# Engineering an antibody Fv against the copper chaperone CopZ

The starting design was an antibody Fv with no reliably predicted position on its target, the bacterial copper chaperone CopZ. All structures and changes in binding described here came from computation, not from laboratory measurement.

Target sequence: MKKILYVEGMVCNNCVSHVTEALLEIDGVAGADVVLEPKTATVTLEKEIADEVLKAAVVEAGYDVTVVQNA

Starting design: VH: QVQLKQSGAELVRPGASVKLSCKASGYNINLYDINWLKKRPGQGLEWIARISPGDGKTYYNENFKDKATLTAEKSSSNVYMQLSSLTSEDSAVYFCARTLAAGLTKGGGVPRVWGTGTTVTVSS VL: DIVMTQSQKFMSTSGGDRVSITCKTSQNVNNRVAWFQQKPGQSPKLLIYSASNRHTGVSDRFTGSGSGTEFIFTISYAQSEDLADYFCHQSYSTPFTFGAGTKLELK

Co-folded model of the target and the binder:
């Protein structure tokens, strides 16, 4: 199961690393593929995880999430 | 705006109990834990315990499990810490601080948002 | 309990100099170390998390480094507003623990 997060505020590779680390800290996130273009984080989920949990982790890292889509 | 507002200073006698409050606002309380910490002059902060206000689940530092009791009132977004059998060792500033809920992450959280602190003075 | 040791209780600055504070841990905490600043009468303020990541809004004069059991916090150009207590924190395992702090003072 995969979800795509659209992340505001990522401008460099350090931002990508911070968002990646934040998402991988969530229990049940098996993978996170974060890219600067088009500023997305694609997460691979081992179990059902609410969109607001994924958003909260990214917000705690210092970034904003505008959209969460099922992939 | 995310805020943790703590109750005012307490002057109490030895052997008494005191109940400190931490009112949370500006965020979804189900996603975060509230931690309580103790600060005495010349000493490092001590982590006392945390509570998940969403389900009321608590986790205590072993050194404080007989001293502190955490409760939450979800409807008012208040978290409370009761300190019992007060001694001069309990005179300190007590902070509440927010972390992501422990059940949502693989490790411990960093307290990024802090309350204003409550001074407790135990004197005879 | 994981002991967080800051060997220097006080450090002095003339202003404009580089200040470095070391935090040693009693066991491996990977990169789960944060650094906080606290001024008298105020709440702690998070500066650095995950050993080297600056928290949002924190000046790039503040840096962190290290992993495992030894961590360093550095102020590249110390200014008067940087006079405060600085302490490390581990979030690797409960109970979470803190260093006793290092007070940065004017020389």
């Amino acid at each position: 199961m995969k979800k795509i997060l659209y992340v505001e505020g990522m401008v460099c590779n350090n931002c990508v690393s911070h968002v990646t680390e934040a998402l991988l800290e969530i229990d049940g996130v098996a993978g996170a593929d974060v890219v600067l273009e088009p500023k997305t984080a694609t997460v691979t989920l081992e179990k059902e995880i609410a969109d607001e949990v994924l958003k909260a982790a990214v917000v705690e890292a210092g970034y904003d999430v505008t959209v969460v889509q099922n992939a | 705006q995310v805020q943790l507002k703590q109750s005012g200073a307490e002057l109490v006698r030895p052997g008494a109990s005191v109940k400190l409050s931490c009112k949370a606002s500006g965020y979804n309380i189900n996603l975060y834990d509230i931690n309580w910490l103790k600060k005495r002059p010349g000493q490092g902060l001590e982590w006392i315990a945390r509570i998940s206000p969403g389900d009321g689940k608590t986790y205590y530092n072993e050194n404080f499990k007989d001293k502190a009791t955490l409760t939450a009132e979800k409807s008012s977004s208040n978290v409370y810490m009761q300190l019992s059998s007060l001694t001069s060792e309990d005179s300190a500033v007590y902070f509440c601080a927010r972390t992501l809920a422990a059940g949502l992450t693989k490790g411990g959280g960093v307290p990024r948002v802090w309350g204003t602190g409550t001074t407790v003075t135990v004197s005879s | 309990d994981i002991v967080m040791t800051q060997s220097q209780k006080f450090m002095s600055t003339s202003g404009g100099d580089r200040v470095s504070i070391t935090c040693k841990t009693s066991q491996n905490v990977n990169n789960r170390v944060a650094w906080f600043q606290q001024k008298p009468g105020q709440s702690p303020k998070l500066l650095i998390y995950s050993a080297s990541n600056r928290h949002t809004g924190v000046s790039d004069r503040f840096t962190g480094s290290g992993s495992g059991t030894e961590f360093i916090f550095t102020i590249s150009y110390a200014q008067s507003e940087d006079l405060a207590d600085y302490f490390c924190h581990q979030s690797y395992s409960t109970p979470f623990t803190f260093g006793a702090g290092t007070k940065l003072e004017l020389k």

Residues are numbered sequentially along each chain, without an antibody numbering scheme. Each mutant was made from, and compared with, the best design so far.

## 1. Heavy-chain Leu100 and Lys106

Heavy-chain leucine 100 was changed to threonine and lysine 106 to histidine, both in CDR-H3 and without assignable contacts. The pair was expected to reduce affinity and was dropped. The mutant still lacked a settled position, so no contact explained the loss.

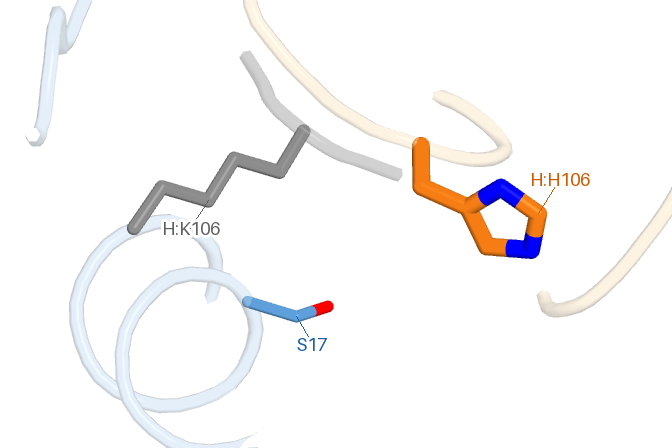
Heavy-chain lysine 106 (gray) to histidine (orange), with target Ser17 (blue). Each close-up shows one of several predicted models, with close polar atoms joined by dashes; some don't hold up in repeat predictions, and the text doesn't count them.

## 2. Heavy-chain Lys106 and light-chain Asn53

This mutant combined heavy-chain lysine 106 to alanine with light-chain asparagine 53 to isoleucine, in CDR-L2. Neither original residue had defined partners. Predicted affinity fell, and placement stayed uncertain. Two polar side chains had been removed together, so neither could be blamed alone.

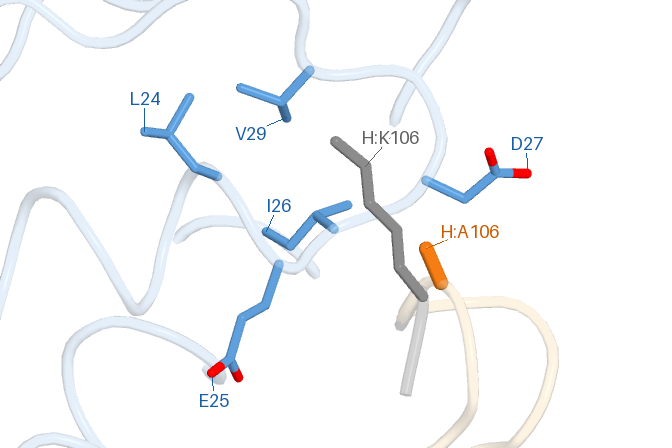
Heavy-chain lysine 106 to alanine, with target Leu24 through Asp27 and Val29.

## 3. Heavy-chain Leu31

In CDR-H1, heavy-chain leucine 31, whose contacts were unknown, was mutated to methionine. The change was expected to reduce affinity. Exchanging a branched side chain for a more flexible one left the complex unresolved.

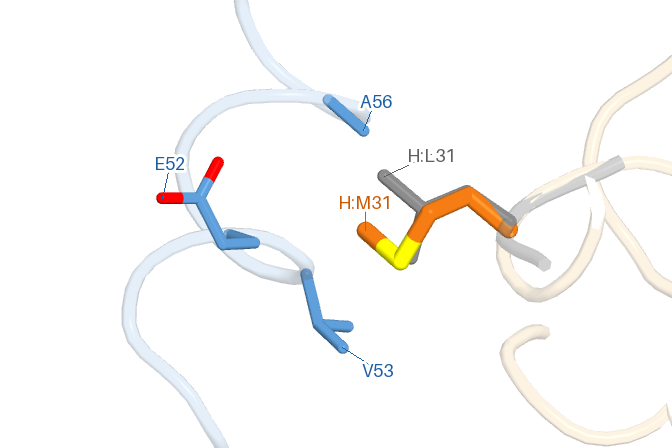
Heavy-chain leucine 31 to methionine, with target Glu52, Val53 and Ala56.

## 4. Heavy-chain Leu31

The same heavy-chain leucine 31 was next mutated to glycine. A reduction in affinity was again predicted, with no dependable binding geometry. Together, the two substitutions suggested that branched bulk was useful here, and leucine stayed.

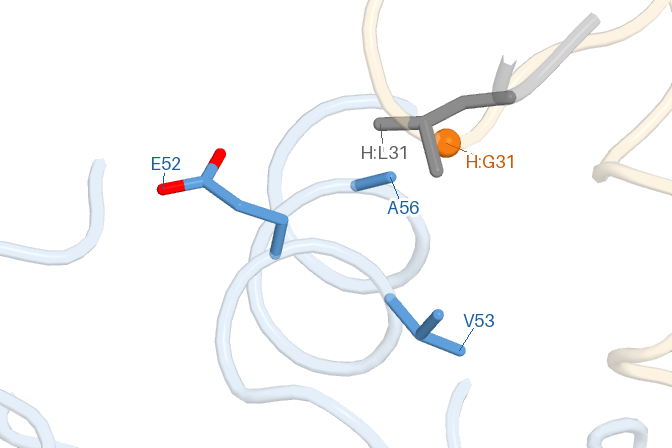
Heavy-chain leucine 31 to glycine, with target Glu52, Val53 and Ala56.

## 5. Heavy-chain Tyr32

Heavy-chain tyrosine 32, a CDR-H1 residue with no established partner, became aspartate. This was expected to reduce affinity. No contacts could be trusted, but trading an aromatic ring for a negative charge may have been unfavorable against so acidic a target.

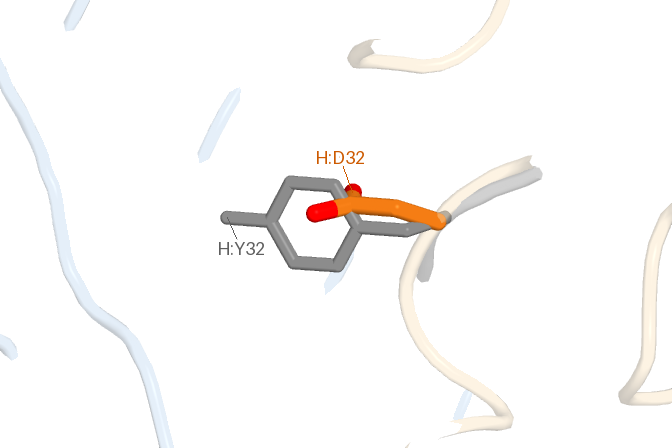
Heavy-chain tyrosine 32 to aspartate, with no target residue near enough to draw.

## 6. Heavy-chain Lys106 and light-chain Asn53

Heavy-chain lysine 106 was changed to phenylalanine and light-chain asparagine 53 to proline, both still without defined contacts. The combination was expected to reduce affinity, and the Fv remained unplaced. The lost charge or a constrained CDR-L2 backbone could have been responsible.

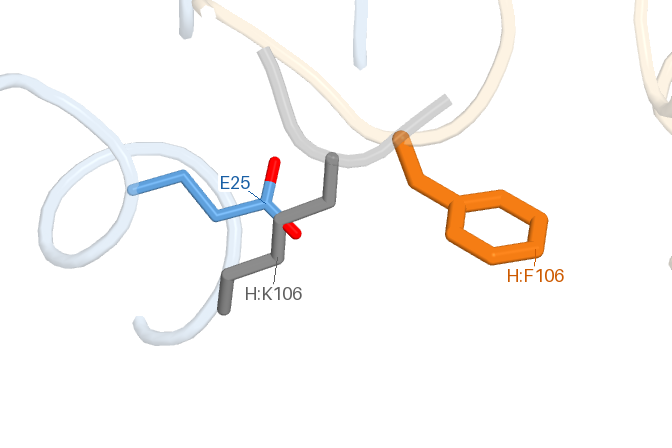
Heavy-chain lysine 106 to phenylalanine, with target Glu25.

## 7. Heavy-chain Leu100 and Leu104

Two CDR-H3 residues with unknown partners were mutated: heavy-chain leucine 100 to phenylalanine and leucine 104 to glutamate. Modelled affinity declined, so both leucines were retained. No clear interface emerged, and the effects of added bulk and added charge could not be separated.

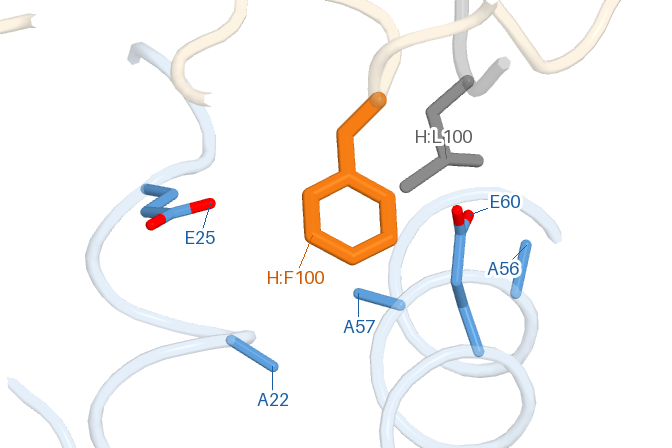
Heavy-chain leucine 100 to phenylalanine, with target Ala22, Glu25, Ala56, Ala57 and Glu60.

## 8. Heavy-chain Arg98

At the base of CDR-H3, heavy-chain arginine 98, with no assignable contacts, was changed to lysine. Although it preserved the charge, the mutation was expected to reduce affinity and was discarded. The modelled complex was too uncertain to show why.

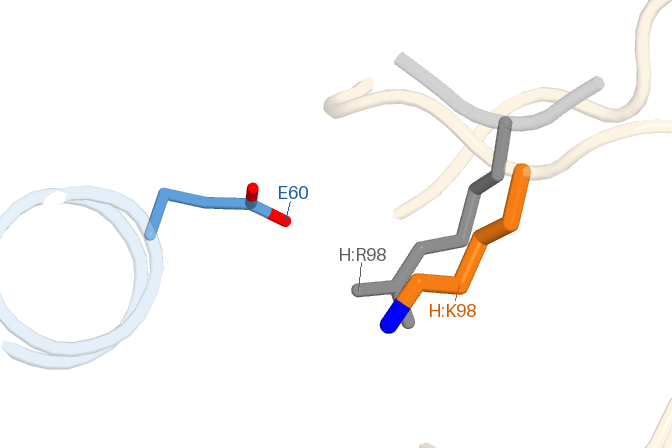
Heavy-chain arginine 98 to lysine, with target Glu60.

## 9. Heavy-chain Gly107

Heavy-chain glycine 107, in CDR-H3 and without known contacts, was mutated to histidine. This was expected to enhance affinity, and the mutant became the best design so far.

The Fv now took up a defined position, with His107 just grazing target Glu25. So slight a contact hardly explained the gain. Replacing a flexible glycine may also have restricted the loop to shapes that suited the target.

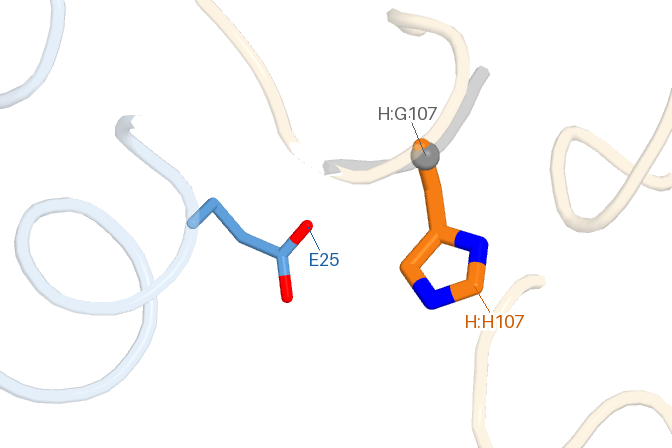
Heavy-chain glycine 107 to histidine, with target Glu25.

## 10. Heavy-chain Leu104

Heavy-chain leucine 104 was changed to aspartate. The leucine had rested against target Val53 and formed a backbone-to-backbone hydrogen bond with target Asp27. The mutation was expected to reduce affinity greatly and was rejected.

The Fv lost its defined position. A carboxylate probably suited neither the nonpolar valine nor the nearby aspartate, a reading consistent with mutant 7, which included glutamate here.

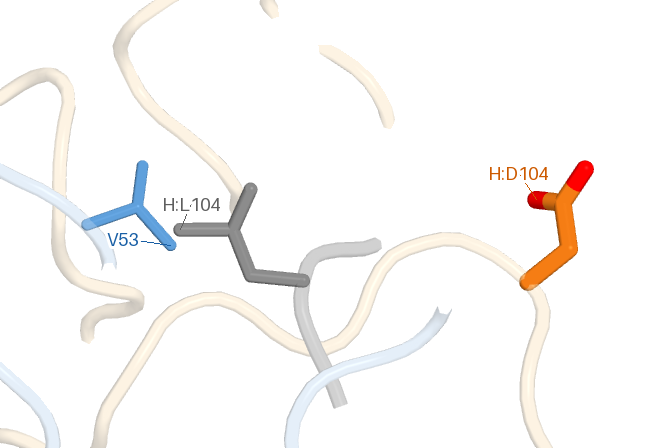
Heavy-chain leucine 104 to aspartate, with target Val53.

## 11. Light-chain Arg32 and His55

Light-chain arginine 32 was mutated to lysine and histidine 55 to tyrosine. Arg32, in CDR-L1, had formed a salt bridge with target Glu25, while His55, in CDR-L2, had made no persistent contact. Enhanced affinity was predicted, and both mutations were carried forward.

Lys32 kept the salt bridge, Tyr55 brushed target Glu60, and heavy-chain His107 now settled against target Glu25. The shorter lysine may have allowed closer packing, or the larger ring may have extended the interface, but neither mutation was tested alone.

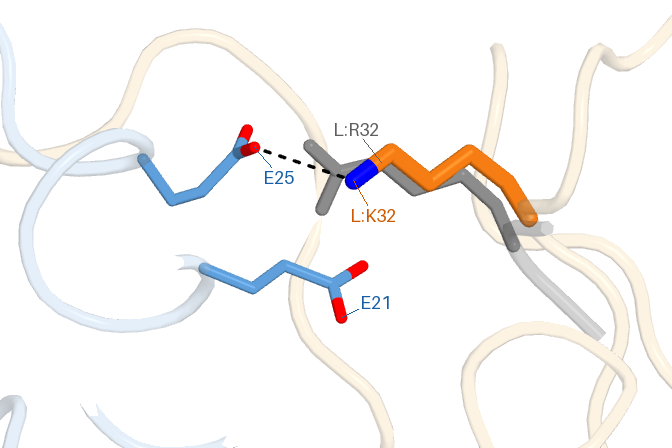
Light-chain arginine 32 to lysine, with target Glu21 and Glu25.

## 12. Heavy-chain Thr105 and Val110

In CDR-H3, heavy-chain threonine 105 and valine 110 were both changed to isoleucine. Thr105 had made glancing contact with target Glu25, Ile26 and Asp27, and Val110 with target Glu60. The pair was expected to enhance affinity and was kept.

Ile105 lay against target Glu25, while Ile110 still only skimmed Glu60. Isoleucine preserved the beta branching and added nonpolar surface, which plausibly covered the methylene groups of Glu25, although each mutation's share remained unknown.

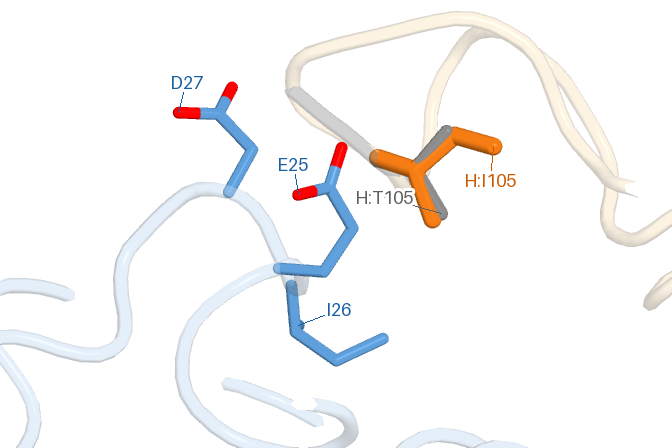
Heavy-chain threonine 105 to isoleucine, with target Glu25, Ile26 and Asp27.

## 13. Heavy-chain Lys106

Heavy-chain lysine 106 was mutated to glutamate. The lysine had lain along target Glu25, Ile26 and Asp27, hydrogen-bonding to the backbone of target Leu24 and pairing its own backbone with that of Glu25. A large reduction in affinity was expected, and lysine was retained.

The mutant could no longer be placed reliably. Charge reversal probably introduced repulsion from the target's two carboxylates, and a glutamate side chain could not donate a hydrogen bond to a backbone carbonyl. Mutants 1, 2 and 6 had also lost this lysine and fared worse, though each carried a second mutation.

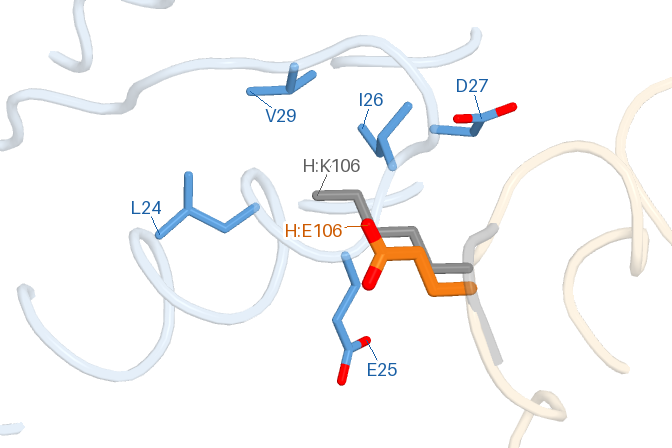
Heavy-chain lysine 106 to glutamate, with target Leu24 through Asp27 and Val29.

## 14. Heavy-chain Leu31 and Pro111

Heavy-chain leucine 31 was changed to isoleucine and proline 111 to phenylalanine. Leu31 had leaned on target Glu52, whereas Pro111, in CDR-H3, had no lasting target contact. Together the mutations were expected to enhance affinity, and both were adopted.

Ile31 still met Glu52, and Phe111 found no steady partner. New contacts appeared elsewhere: heavy-chain Asn28 and Leu100 packed against target Glu52 and Ala57, respectively, and light-chain Ser50 hydrogen-bonded to target Glu21. The benefit may therefore have come indirectly, through loop shape. Unlike methionine and glycine, isoleucine also kept position 31 branched.

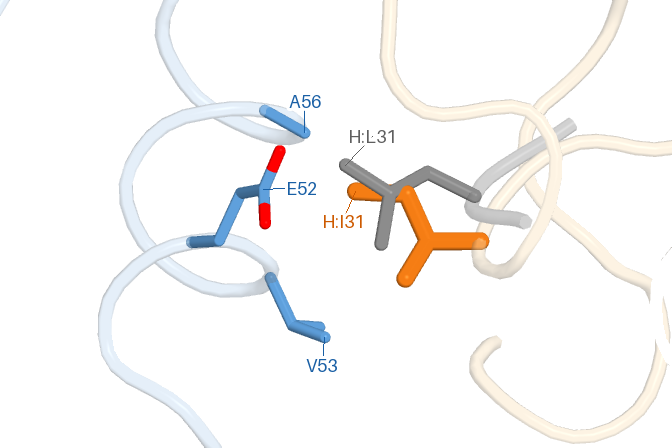
Heavy-chain leucine 31 to isoleucine, with target Glu52, Val53 and Ala56.

## 15. Heavy-chain Arg98

Heavy-chain arginine 98, now in a salt bridge with target Glu60, was again mutated to lysine. As in mutant 8, the change was expected to reduce affinity, and arginine stayed.

Lys98 kept the salt bridge, so the contacts did not explain the loss. Arginine's flat guanidinium group offers more hydrogen bonds and may have supported the base of the loop better in both backgrounds.

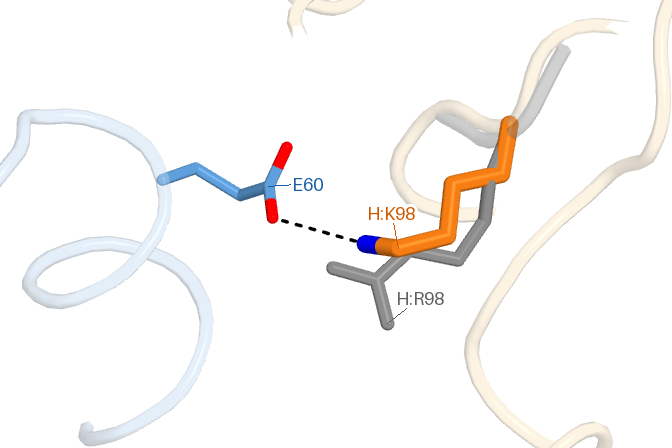
Heavy-chain arginine 98 to lysine, with target Glu60.

## The resulting design and what CopZ favors

Mutant 14 was the best design overall, with a confidently modelled interface and a predicted affinity far above that of the start. Its new residues were heavy-chain Ile31, Ile105, His107, Ile110 and Phe111, and light-chain Lys32 and Tyr55.

Final design: VH: QVQLKQSGAELVRPGASVKLSCKASGYNINIYDINWLKKRPGQGLEWIARISPGDGKTYYNENFKDKATLTAEKSSSNVYMQLSSLTSEDSAVYFCARTLAAGLIKHGGIFRVWGTGTTVTVSS VL: DIVMTQSQKFMSTSGGDRVSITCKTSQNVNNKVAWFQQKPGQSPKLLIYSASNRYTGVSDRFTGSGSGTEFIFTISYAQSEDLADYFCHQSYSTPFTFGAGTKLELK

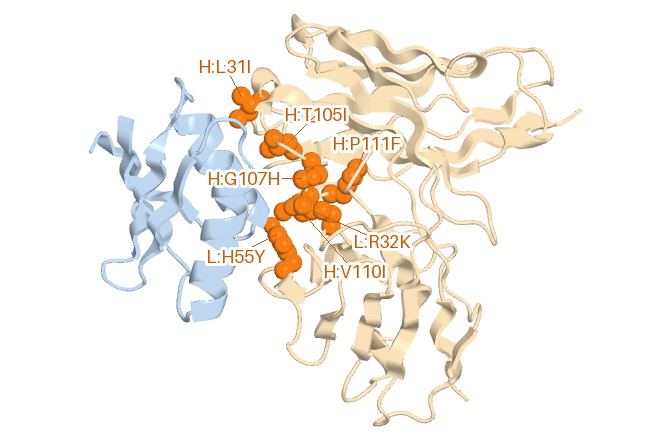
The final complex, with CopZ pale blue, the Fv pale orange and the mutated side chains as orange spheres.

The predictions favored positive charges and hydrogen-bond donors facing the glutamates of the target's helices. Heavy-chain Arg98 and Arg112 formed salt bridges with target Glu60, flanked by heavy-chain Tyr32 and Ile110. Light-chain Lys32 paired with target Glu25, which also received packing from heavy-chain Ile105 and hydrogen bonds from heavy-chain Lys106 and His107. Light-chain Asn31, Ser50 and Asn53 hydrogen-bonded to target Glu21, as heavy-chain Asn28 did to target Glu52.

Between these polar anchors, the models favored branched nonpolar side chains: heavy-chain Leu104 on target Val53, heavy-chain Leu100 on target Ala56 and Ala57, and heavy-chain Ile31 on target Glu52. Light-chain Tyr49, Tyr55 and Thr56 covered the end of a helix at target Ala61 and Gly62.

The predictions argued most strongly against acidic residues at heavy-chain positions 104 and 106, where CDR-H3 paired with the target's backbone. They also disfavored heavy-chain aspartate at 32, methionine or glycine at 31, and even the conservative lysine at 98.